# An antibody Fv against a Chromatiaceae WGR domain

The target is a WGR domain-containing protein from Chromatiaceae, and the sequence used may be just one domain of it. The site spans several strands and their adjoining loops.

Target sequence: MYSWIQTEKSLYYQAHLIKDLFGDWTLVSSWGSIDARRGRVRTTGVSSYEAGLERIKAIDRRRRQHGYQCVQGLSTSPTGEKRR

Starting Fv: VH: QVQLQQPGAELVKPGASVKLSCKASGYTFTDYFYHWVKQRPGRGLEWIGRINPSDGDTKYNEKFKSKATLTVDKPSSTAYMQLSSLTSEDSAVYYCARFDTSEYPSFDYWGQGTTLTVSS VL: QAVVTQESALTTSPGETVTLTCRSSTGNRFLLLAANWVQEKPDHLFTGLIGGASNRIPGVPARFSGSLIGDKAALTITGAQTEDEAIYFCALLYRLYWVFGGGTKLTVL

Co-folded model of the target and the binder:
Amino acid sequence: MYSWIQTEKSLYYQAHLIKDLFGDWTLVSSWGSIDARRGRVRTTGVSSYEAGLERIKAIDRRRRQHGYQCVQGLSTSPTGEKRR
Amino acid sequence: QVQLQQPGAELVKPGASVKLSCKASGYTFTDYFYHWVKQRPGRGLEWIGRINPSDGDTKYNEKFKSKATLTVDKPSSTAYMQLSSLTSEDSAVYYCARFDTSEYPSFDYWGQGTTLTVSS
Amino acid sequence: QAVVTQESALTTSPGETVTLTCRSSTGNRFLLLAANWVQEKPDHLFTGLIGGASNRIPGVPARFSGSLIGDKAALTITGAQTEDEAIYFCALLYRLYWVFGGGTKLTVL
């Protein structure tokens, strides 16, 4: 499970990779307000686990451009340090 | 080294206003948000609001919206909170805290607090 | 309005593992994603420990860890030290502003 939060707008974004009954990889994304009872959900087939991870890296870049920070699932680097 | 310097104490009369300061040093002032927190004995911590120094944008706890005004002075790397129409209920320790949003959201560095005493 | 609930007091001994918890009165787990933990020592010495639920702030001792367990944020001190005697506050993001818990007084005997 990968989770991002945008604290200025109180928004979340979540993604995870699951393997379906046929052995195919699916990326499940969900998003919304942290205060709402419901968010939106999208499922997208991906060609492999590695392709799914590349999609998650792209999500991370896009979410960071919109003021989100990853709080679960992605290590920021071997340093793991918050300061940049 | 990162520091947030606040005056130790302020003594003011009821009905007056006070402007509390928070001087930042050891880093780029405009890279972080500044939050203000009130502490009274036995009452824990109350979040007052925050300011983004880069554009002056503010957010307030509704409880403090008519009491507090947050500003910054970029040249001096100083955040300010003005408290108006002071009463004994405003006697407290007031902290500024630096808030980082670059990696993950955190209150990382805090000032030592200003003890405000509102006394006739 | 959301209330953030913490244990009022906990007692531990040097070398023991202790876990402090924090939850919202609404039970909404998404409020925990931004959870912060802050330590208060005498006199008014505040230090950030954890931000974004489980991410240790640089310079914080490795014995401090944050986690999400069910509807709670948790701060675990693995191998408590006498200098860890302090008040620990959690903060949750609610409706664009922060709500602090009442604080947990940790005693290390």

Binder residues carry H: for the heavy chain or L: for the light, numbered sequentially along each chain rather than by an antibody scheme. Unprefixed residues belong to the target. Every structure and binding outcome here comes from prediction, not experiment.

At the start, H:R50 forms a salt bridge with E8, CDR-H3 lies against Q69 and V71, and CDR-L1 and CDR-L3 gather around I34. Each mutant is built from and compared with the reference, the best design so far.

## CDR-H3 and neighbouring loops

Mutant 1 substitutes S to D at position H:106 and Y to F at H:109. Predicted affinity is essentially unchanged. Neither CDR-H3 position holds a steady target contact before or after, which may explain why an added charge and a lost hydroxyl matter little. The starting design remains the reference.

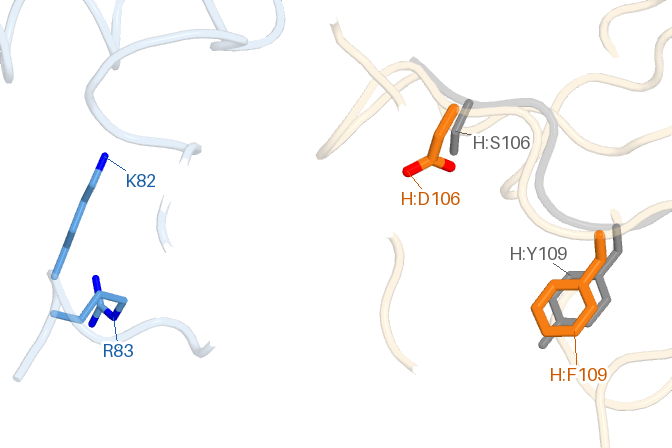
S to D at H:106 and Y to F at H:109 with K82 and R83, the old side chains gray, the new orange and the target blue. Throughout, dashed lines are the polar contacts of just the one model drawn; some don't hold up in repeat predictions, and the text doesn't count them.

Mutant 2 combines R to H at position H:50 with Y to W at H:104, and the modelled interaction gets weaker. In CDR-H2, histidine hydrogen-bonds to E8 but gives up arginine's salt bridge. The tryptophan rests on T76, whereas tyrosine only grazed Q69, C70, V71 and K82. Losing the charge pair is a plausible cause, though neither substitution is tested alone.

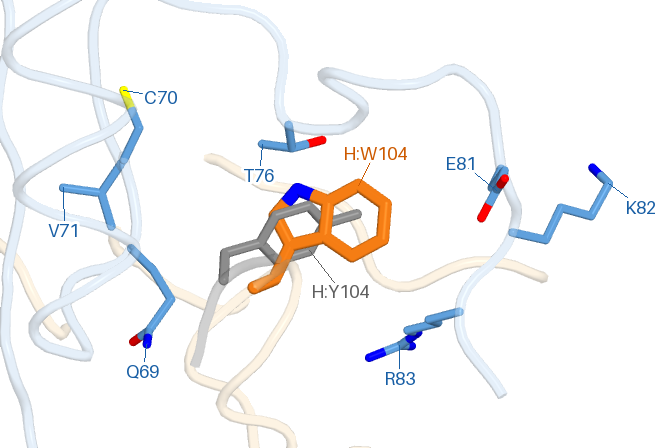
Y to W at H:104, with Q69, V71, T76 and K82.

Mutant 3, with D to Y at position H:100 and F to I at L:30, is disfavored by the calculation. Tyrosine reaches R83, where aspartate had no steady partner, and isoleucine keeps phenylalanine's contacts with Y12 and I34. However, L:L93 leaves I34, and L:R95 trades its backbone hydrogen bond to D35 for a salt bridge. The fit around I34 may suffer, but either substitution could be responsible.

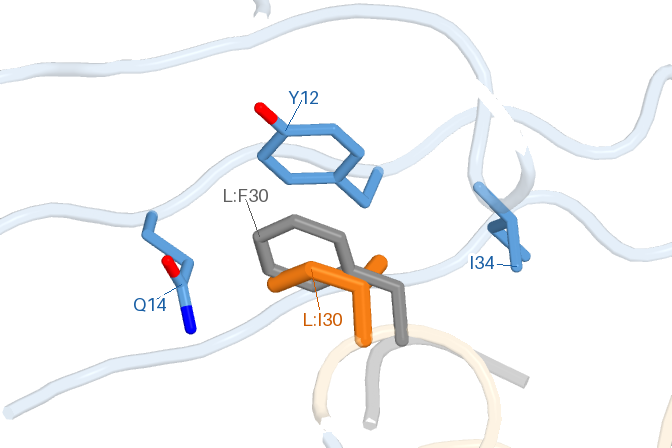
F to I at L:30, with Y12, Q14 and I34.

Mutant 4 changes P to A at position H:105, and predicted affinity holds level. Proline lies against I5, T7, Q69 and V71, while alanine only brushes T7 and Q69. New contacts may compensate: H:F99 meets T7, and L:S54 and L:N55 hydrogen-bond to the backbone of V71 and C70, respectively. The substitution is not kept.

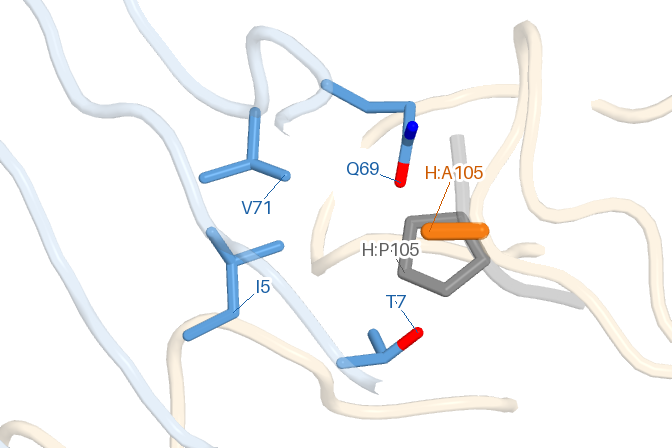
P to A at H:105, with I5, T7, Q69 and V71.

## Around E8 and V71

Mutant 5 pairs R to N at position H:50 with G to L at L:52. Predicted affinity falls sharply, and the complex cannot be placed reliably. Asparagine has no charge to offer E8, and leucine adds bulk where a CDR-L2 glycine just skims V71. Either could be damaging.

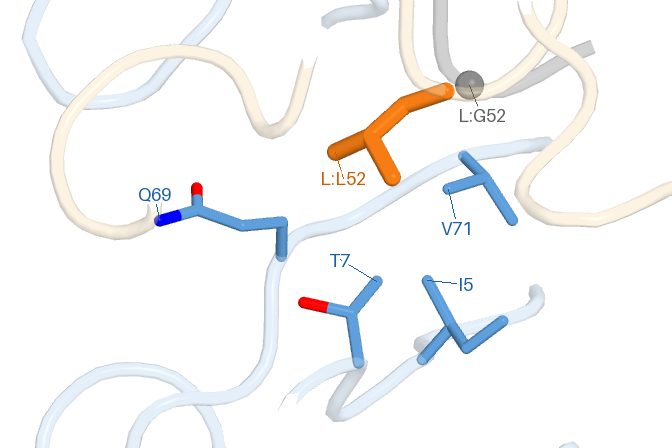
G to L at L:52, with I5, T7, Q69 and V71.

Mutant 6 substitutes L to G at position L:96. The modelled interaction gets stronger, making this the new reference. Leucine leans on K9, whereas glycine only lightly touches S10 and D35, and L:L93 loses its contact with S10. The contacts do not explain the gain; glycine may let CDR-L3 settle more easily beside this polar stretch.

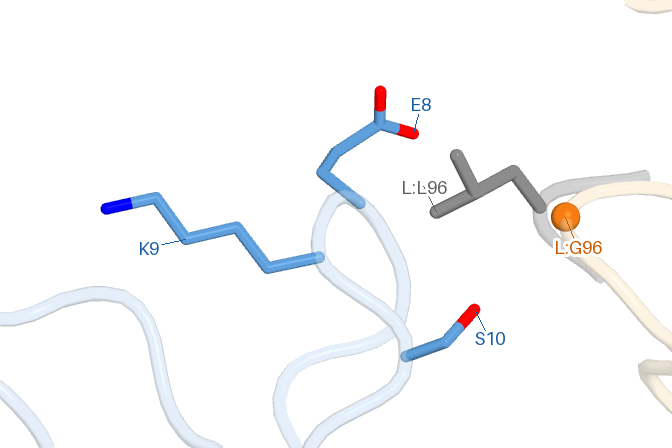
L to G at L:96, with E8, K9 and S10.

Mutant 7 carries S to R at position H:102 and A to V at L:53. Predicted affinity rises, and both substitutions enter the reference. Arginine, like serine, makes only glancing contact. Valine fits against V71 and Q72, where alanine had no steady contact. H:F99 also gains T7, L:N55 shifts its hydrogen bond from the backbone of V71 to that of C70, and H:K59 lets go of E8. Added nonpolar packing is an attractive explanation, but the valine's contribution is not isolated.

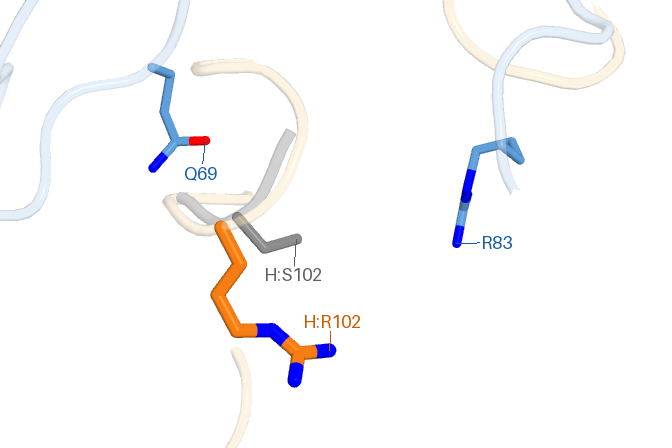
S to R at H:102, with Q69 and R83.

## CDR-H3 and the light-chain contacts near D35

Mutant 8, E to A at position H:103, is neither superior nor inferior by the score. Glutamate only grazes R64 and Q69 in this reference, while alanine sits against P78. The acid appears dispensable despite the target's basic tail, and the reference stands.

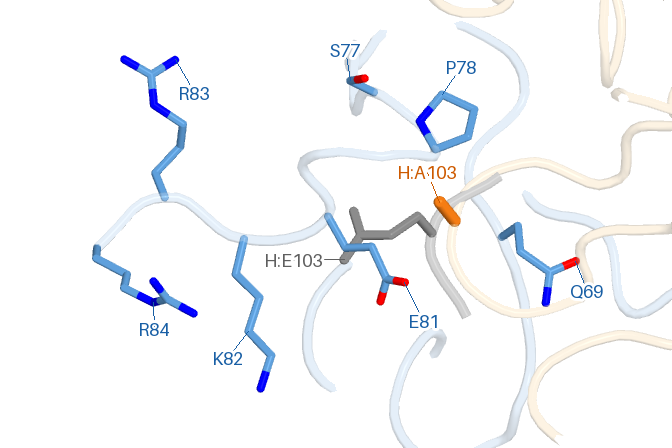
E to A at H:103, with Q69, P78, K82 and R84.

Mutant 9 makes L to M at position L:31 and A to G at L:34, leaving predicted affinity about where it was. Leucine covers I34 and D35, whereas methionine just reaches I34. Alanine and glycine both sit at the edge of I5. L:L93 loses I34 while L:W98 gains T7, perhaps an even trade. Neither substitution is kept.

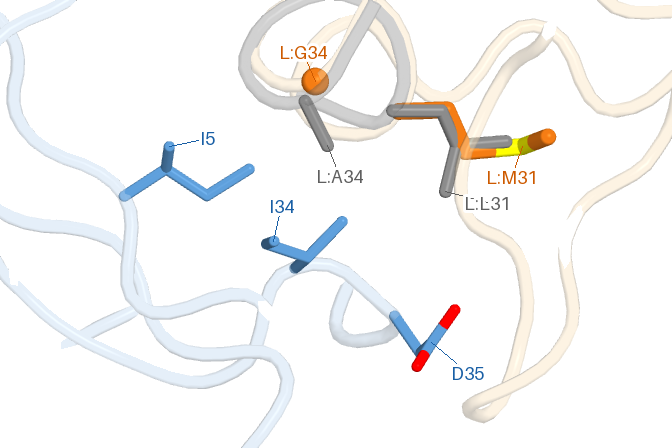
L to M at L:31 and A to G at L:34, with I5, I34 and D35.

Mutant 10 introduces L to Y at position L:93 and G to K at L:96. The calculation strongly disfavors it and yields no dependable binding arrangement. The leucine nestles against T7 and I34, where tyrosine may be too large. Lysine restores bulk where trimming to glycine helped, and adds positive charge near K9. Their effects cannot be separated.

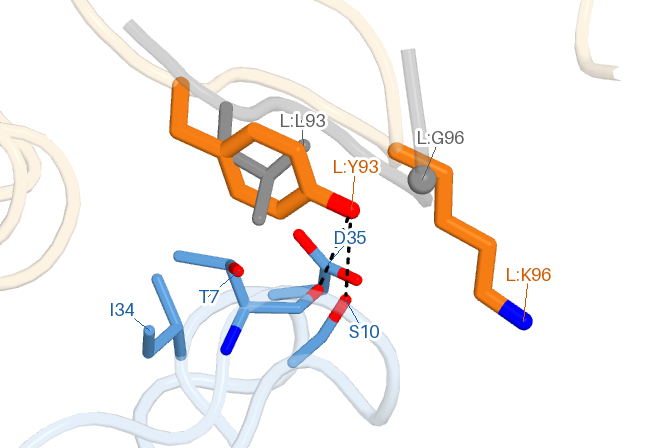
L to Y at L:93 and G to K at L:96, with T7, S10, I34 and D35.

Mutant 11 joins P to A at position H:105 with Y to I at L:94. Predicted affinity increases, and this becomes the reference. Alanine keeps proline's contact with Q69 but not V71, and isoleucine, like tyrosine, is marginal to D35. Elsewhere, H:K59 regains its hydrogen bond to the E8 backbone and L:W98 settles on T7, suggesting an indirect benefit. The alanine alone was neutral in an earlier background, so the gain could reflect the isoleucine, the pairing or the changed surroundings.

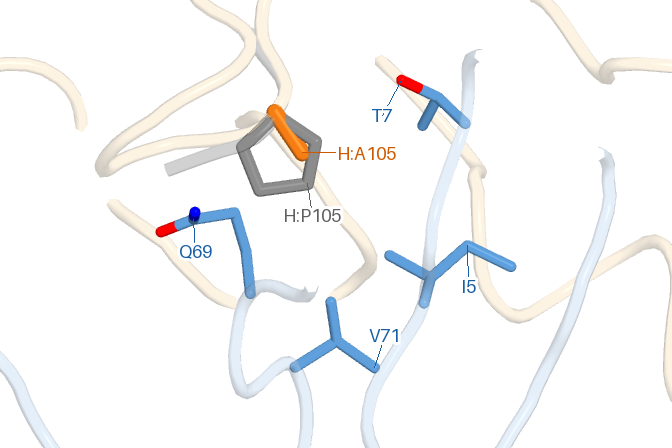
P to A at H:105, with I5, T7, Q69 and V71.

## CDR-L1 and CDR-L2

Mutant 12 changes F to A at position L:30, and predicted affinity decreases. Phenylalanine spans Y12, I34 and R37. Alanine retains Y12 and I34 but loses R37, and L:N28 loses its hydrogen bond to the A36 backbone. The broad ring probably both covers this patch and steadies CDR-L1, consistent with the decline of the isoleucine-bearing mutant 3.

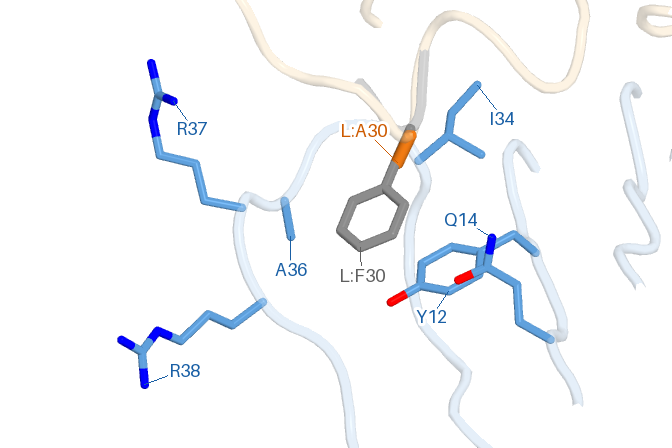
F to A at L:30, with Y12, I34, A36 and R37.

Mutant 13 substitutes N to R at position L:28 and L to V at L:33. It is far inferior by the score, with no trustworthy model of the complex. The asparagine hydrogen-bonds to the backbone of I34, D35 and A36, a role that a long arginine may fill poorly, especially near R37. Valine may also fall short of Y12, which leucine contacts.

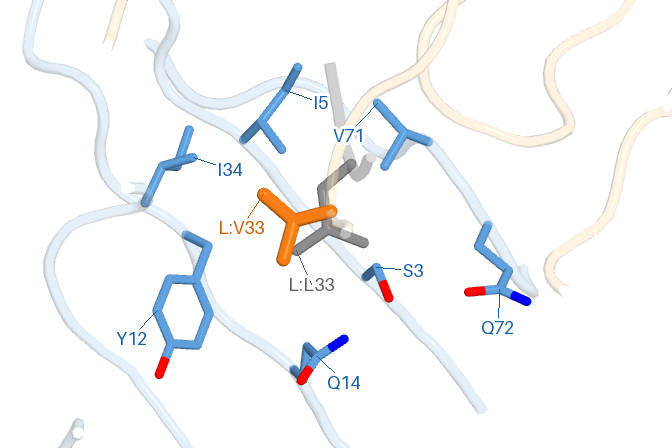
L to V at L:33, with I5, Y12, I34 and V71.

Mutant 14 combines F to N at position H:99 with L to Y at L:33. The modelled interaction gets much weaker, and its geometry is uncertain. Asparagine replaces the aromatic surface resting on T7, while tyrosine could crowd Y12. Both replacements of L:L33 come with another substitution, so a need for leucine is suggested but unproven.

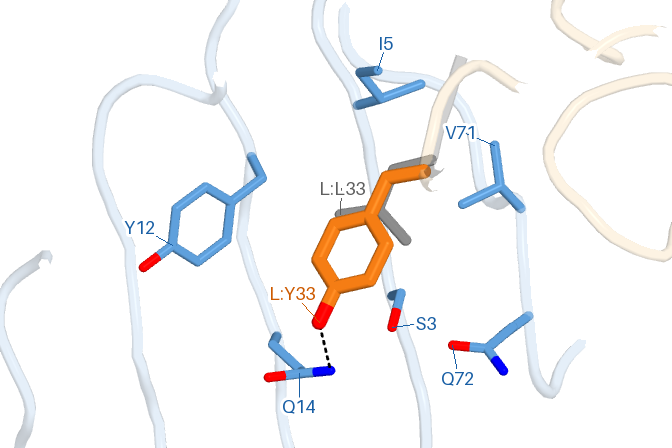
L to Y at L:33, with I5, Y12 and V71.

Mutant 15 makes G to E at position L:52, and predicted affinity falls steeply. Glutamate presses against I5, Q69 and V71, where glycine merely skimmed V71. Meanwhile, L:V53 loses V71, L:S54 loses its hydrogen bond to that residue's backbone, and H:F99 leaves T7. Burying an acid beside nonpolar residues is likely costly, but the leucine of mutant 5 suggests that bulk itself may be unwelcome.

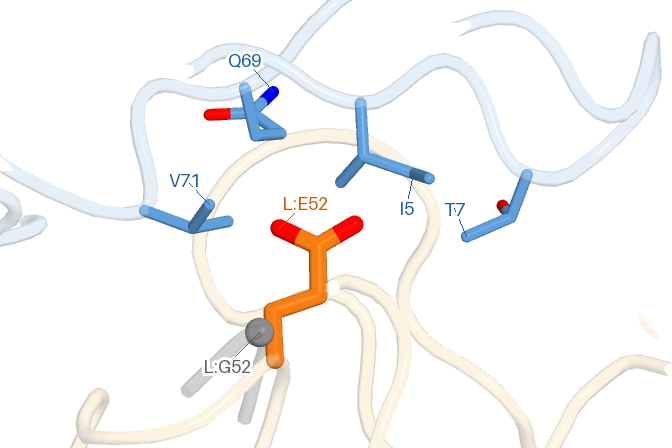
G to E at L:52, with I5, T7, Q69 and V71.

Mutant 16, R to N at position L:29, brings no appreciable change in predicted affinity. Neither side chain engages the target steadily, although neighbouring L:N28 gains contact with R37. The position appears peripheral, and the reference is retained.

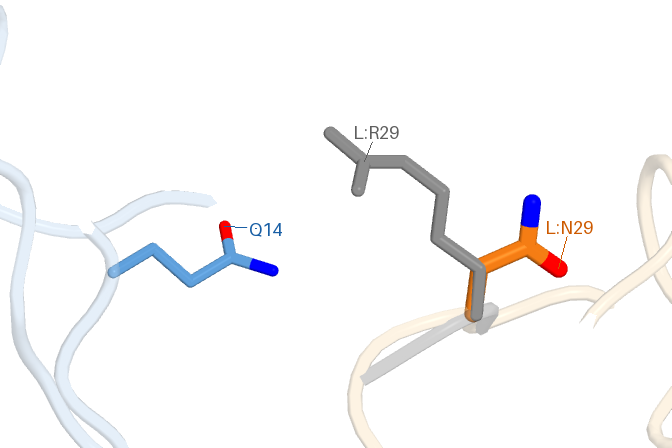
R to N at L:29, with Q14.

## The assembled interface

The best design is mutant 11, far superior to the start by the score and with a confidently predicted interface. It carries S to R at H:102, P to A at H:105, A to V at L:53, Y to I at L:94 and L to G at L:96.

Final Fv: VH: QVQLQQPGAELVKPGASVKLSCKASGYTFTDYFYHWVKQRPGRGLEWIGRINPSDGDTKYNEKFKSKATLTVDKPSSTAYMQLSSLTSEDSAVYYCARFDTREYASFDYWGQGTTLTVSS VL: QAVVTQESALTTSPGETVTLTCRSSTGNRFLLLAANWVQEKPDHLFTGLIGGVSNRIPGVPARFSGSLIGDKAALTITGAQTEDEAIYFCALLIRGYWVFGGGTKLTVL

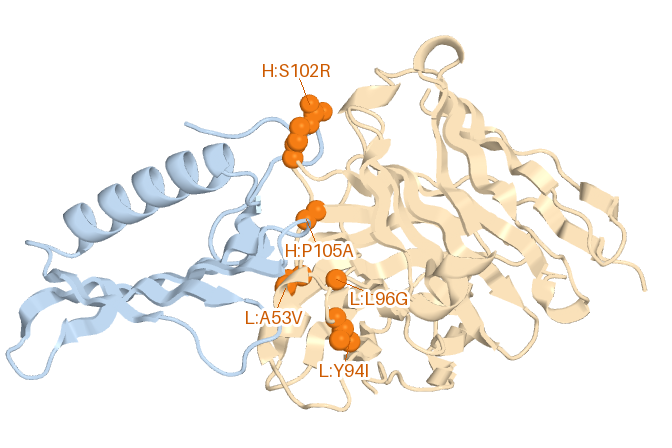
The final complex, with the target pale blue, the binder pale orange and side chains that differ from the start as orange spheres.

## What this target wants

Around Y12 and the loop from I34 to R37, the predictions favor an aromatic ring at L:30. They also support keeping the backbone-binding asparagine at L:28 and the leucines at L:33 and L:93, although these are tested only in pairs. The same caveat applies to H:R50, which supplies positive charge to E8, and H:F99, which covers T7.

Along Q69 to Q72, the favored arrangement has glycine at L:52, a compact nonpolar valine at L:53, and hydrogen bonds to the target backbone from H:T101, L:S54 and L:N55. Glycine is also preferred at L:96, while H:103, H:106, H:109 and L:29 tolerate the substitutions tried.

The calculations argue against shrinking L:30, removing the charge facing E8, or adding bulk at L:52 and L:96. An extra contact is a poor trade when it displaces the packing and hydrogen bonds around it.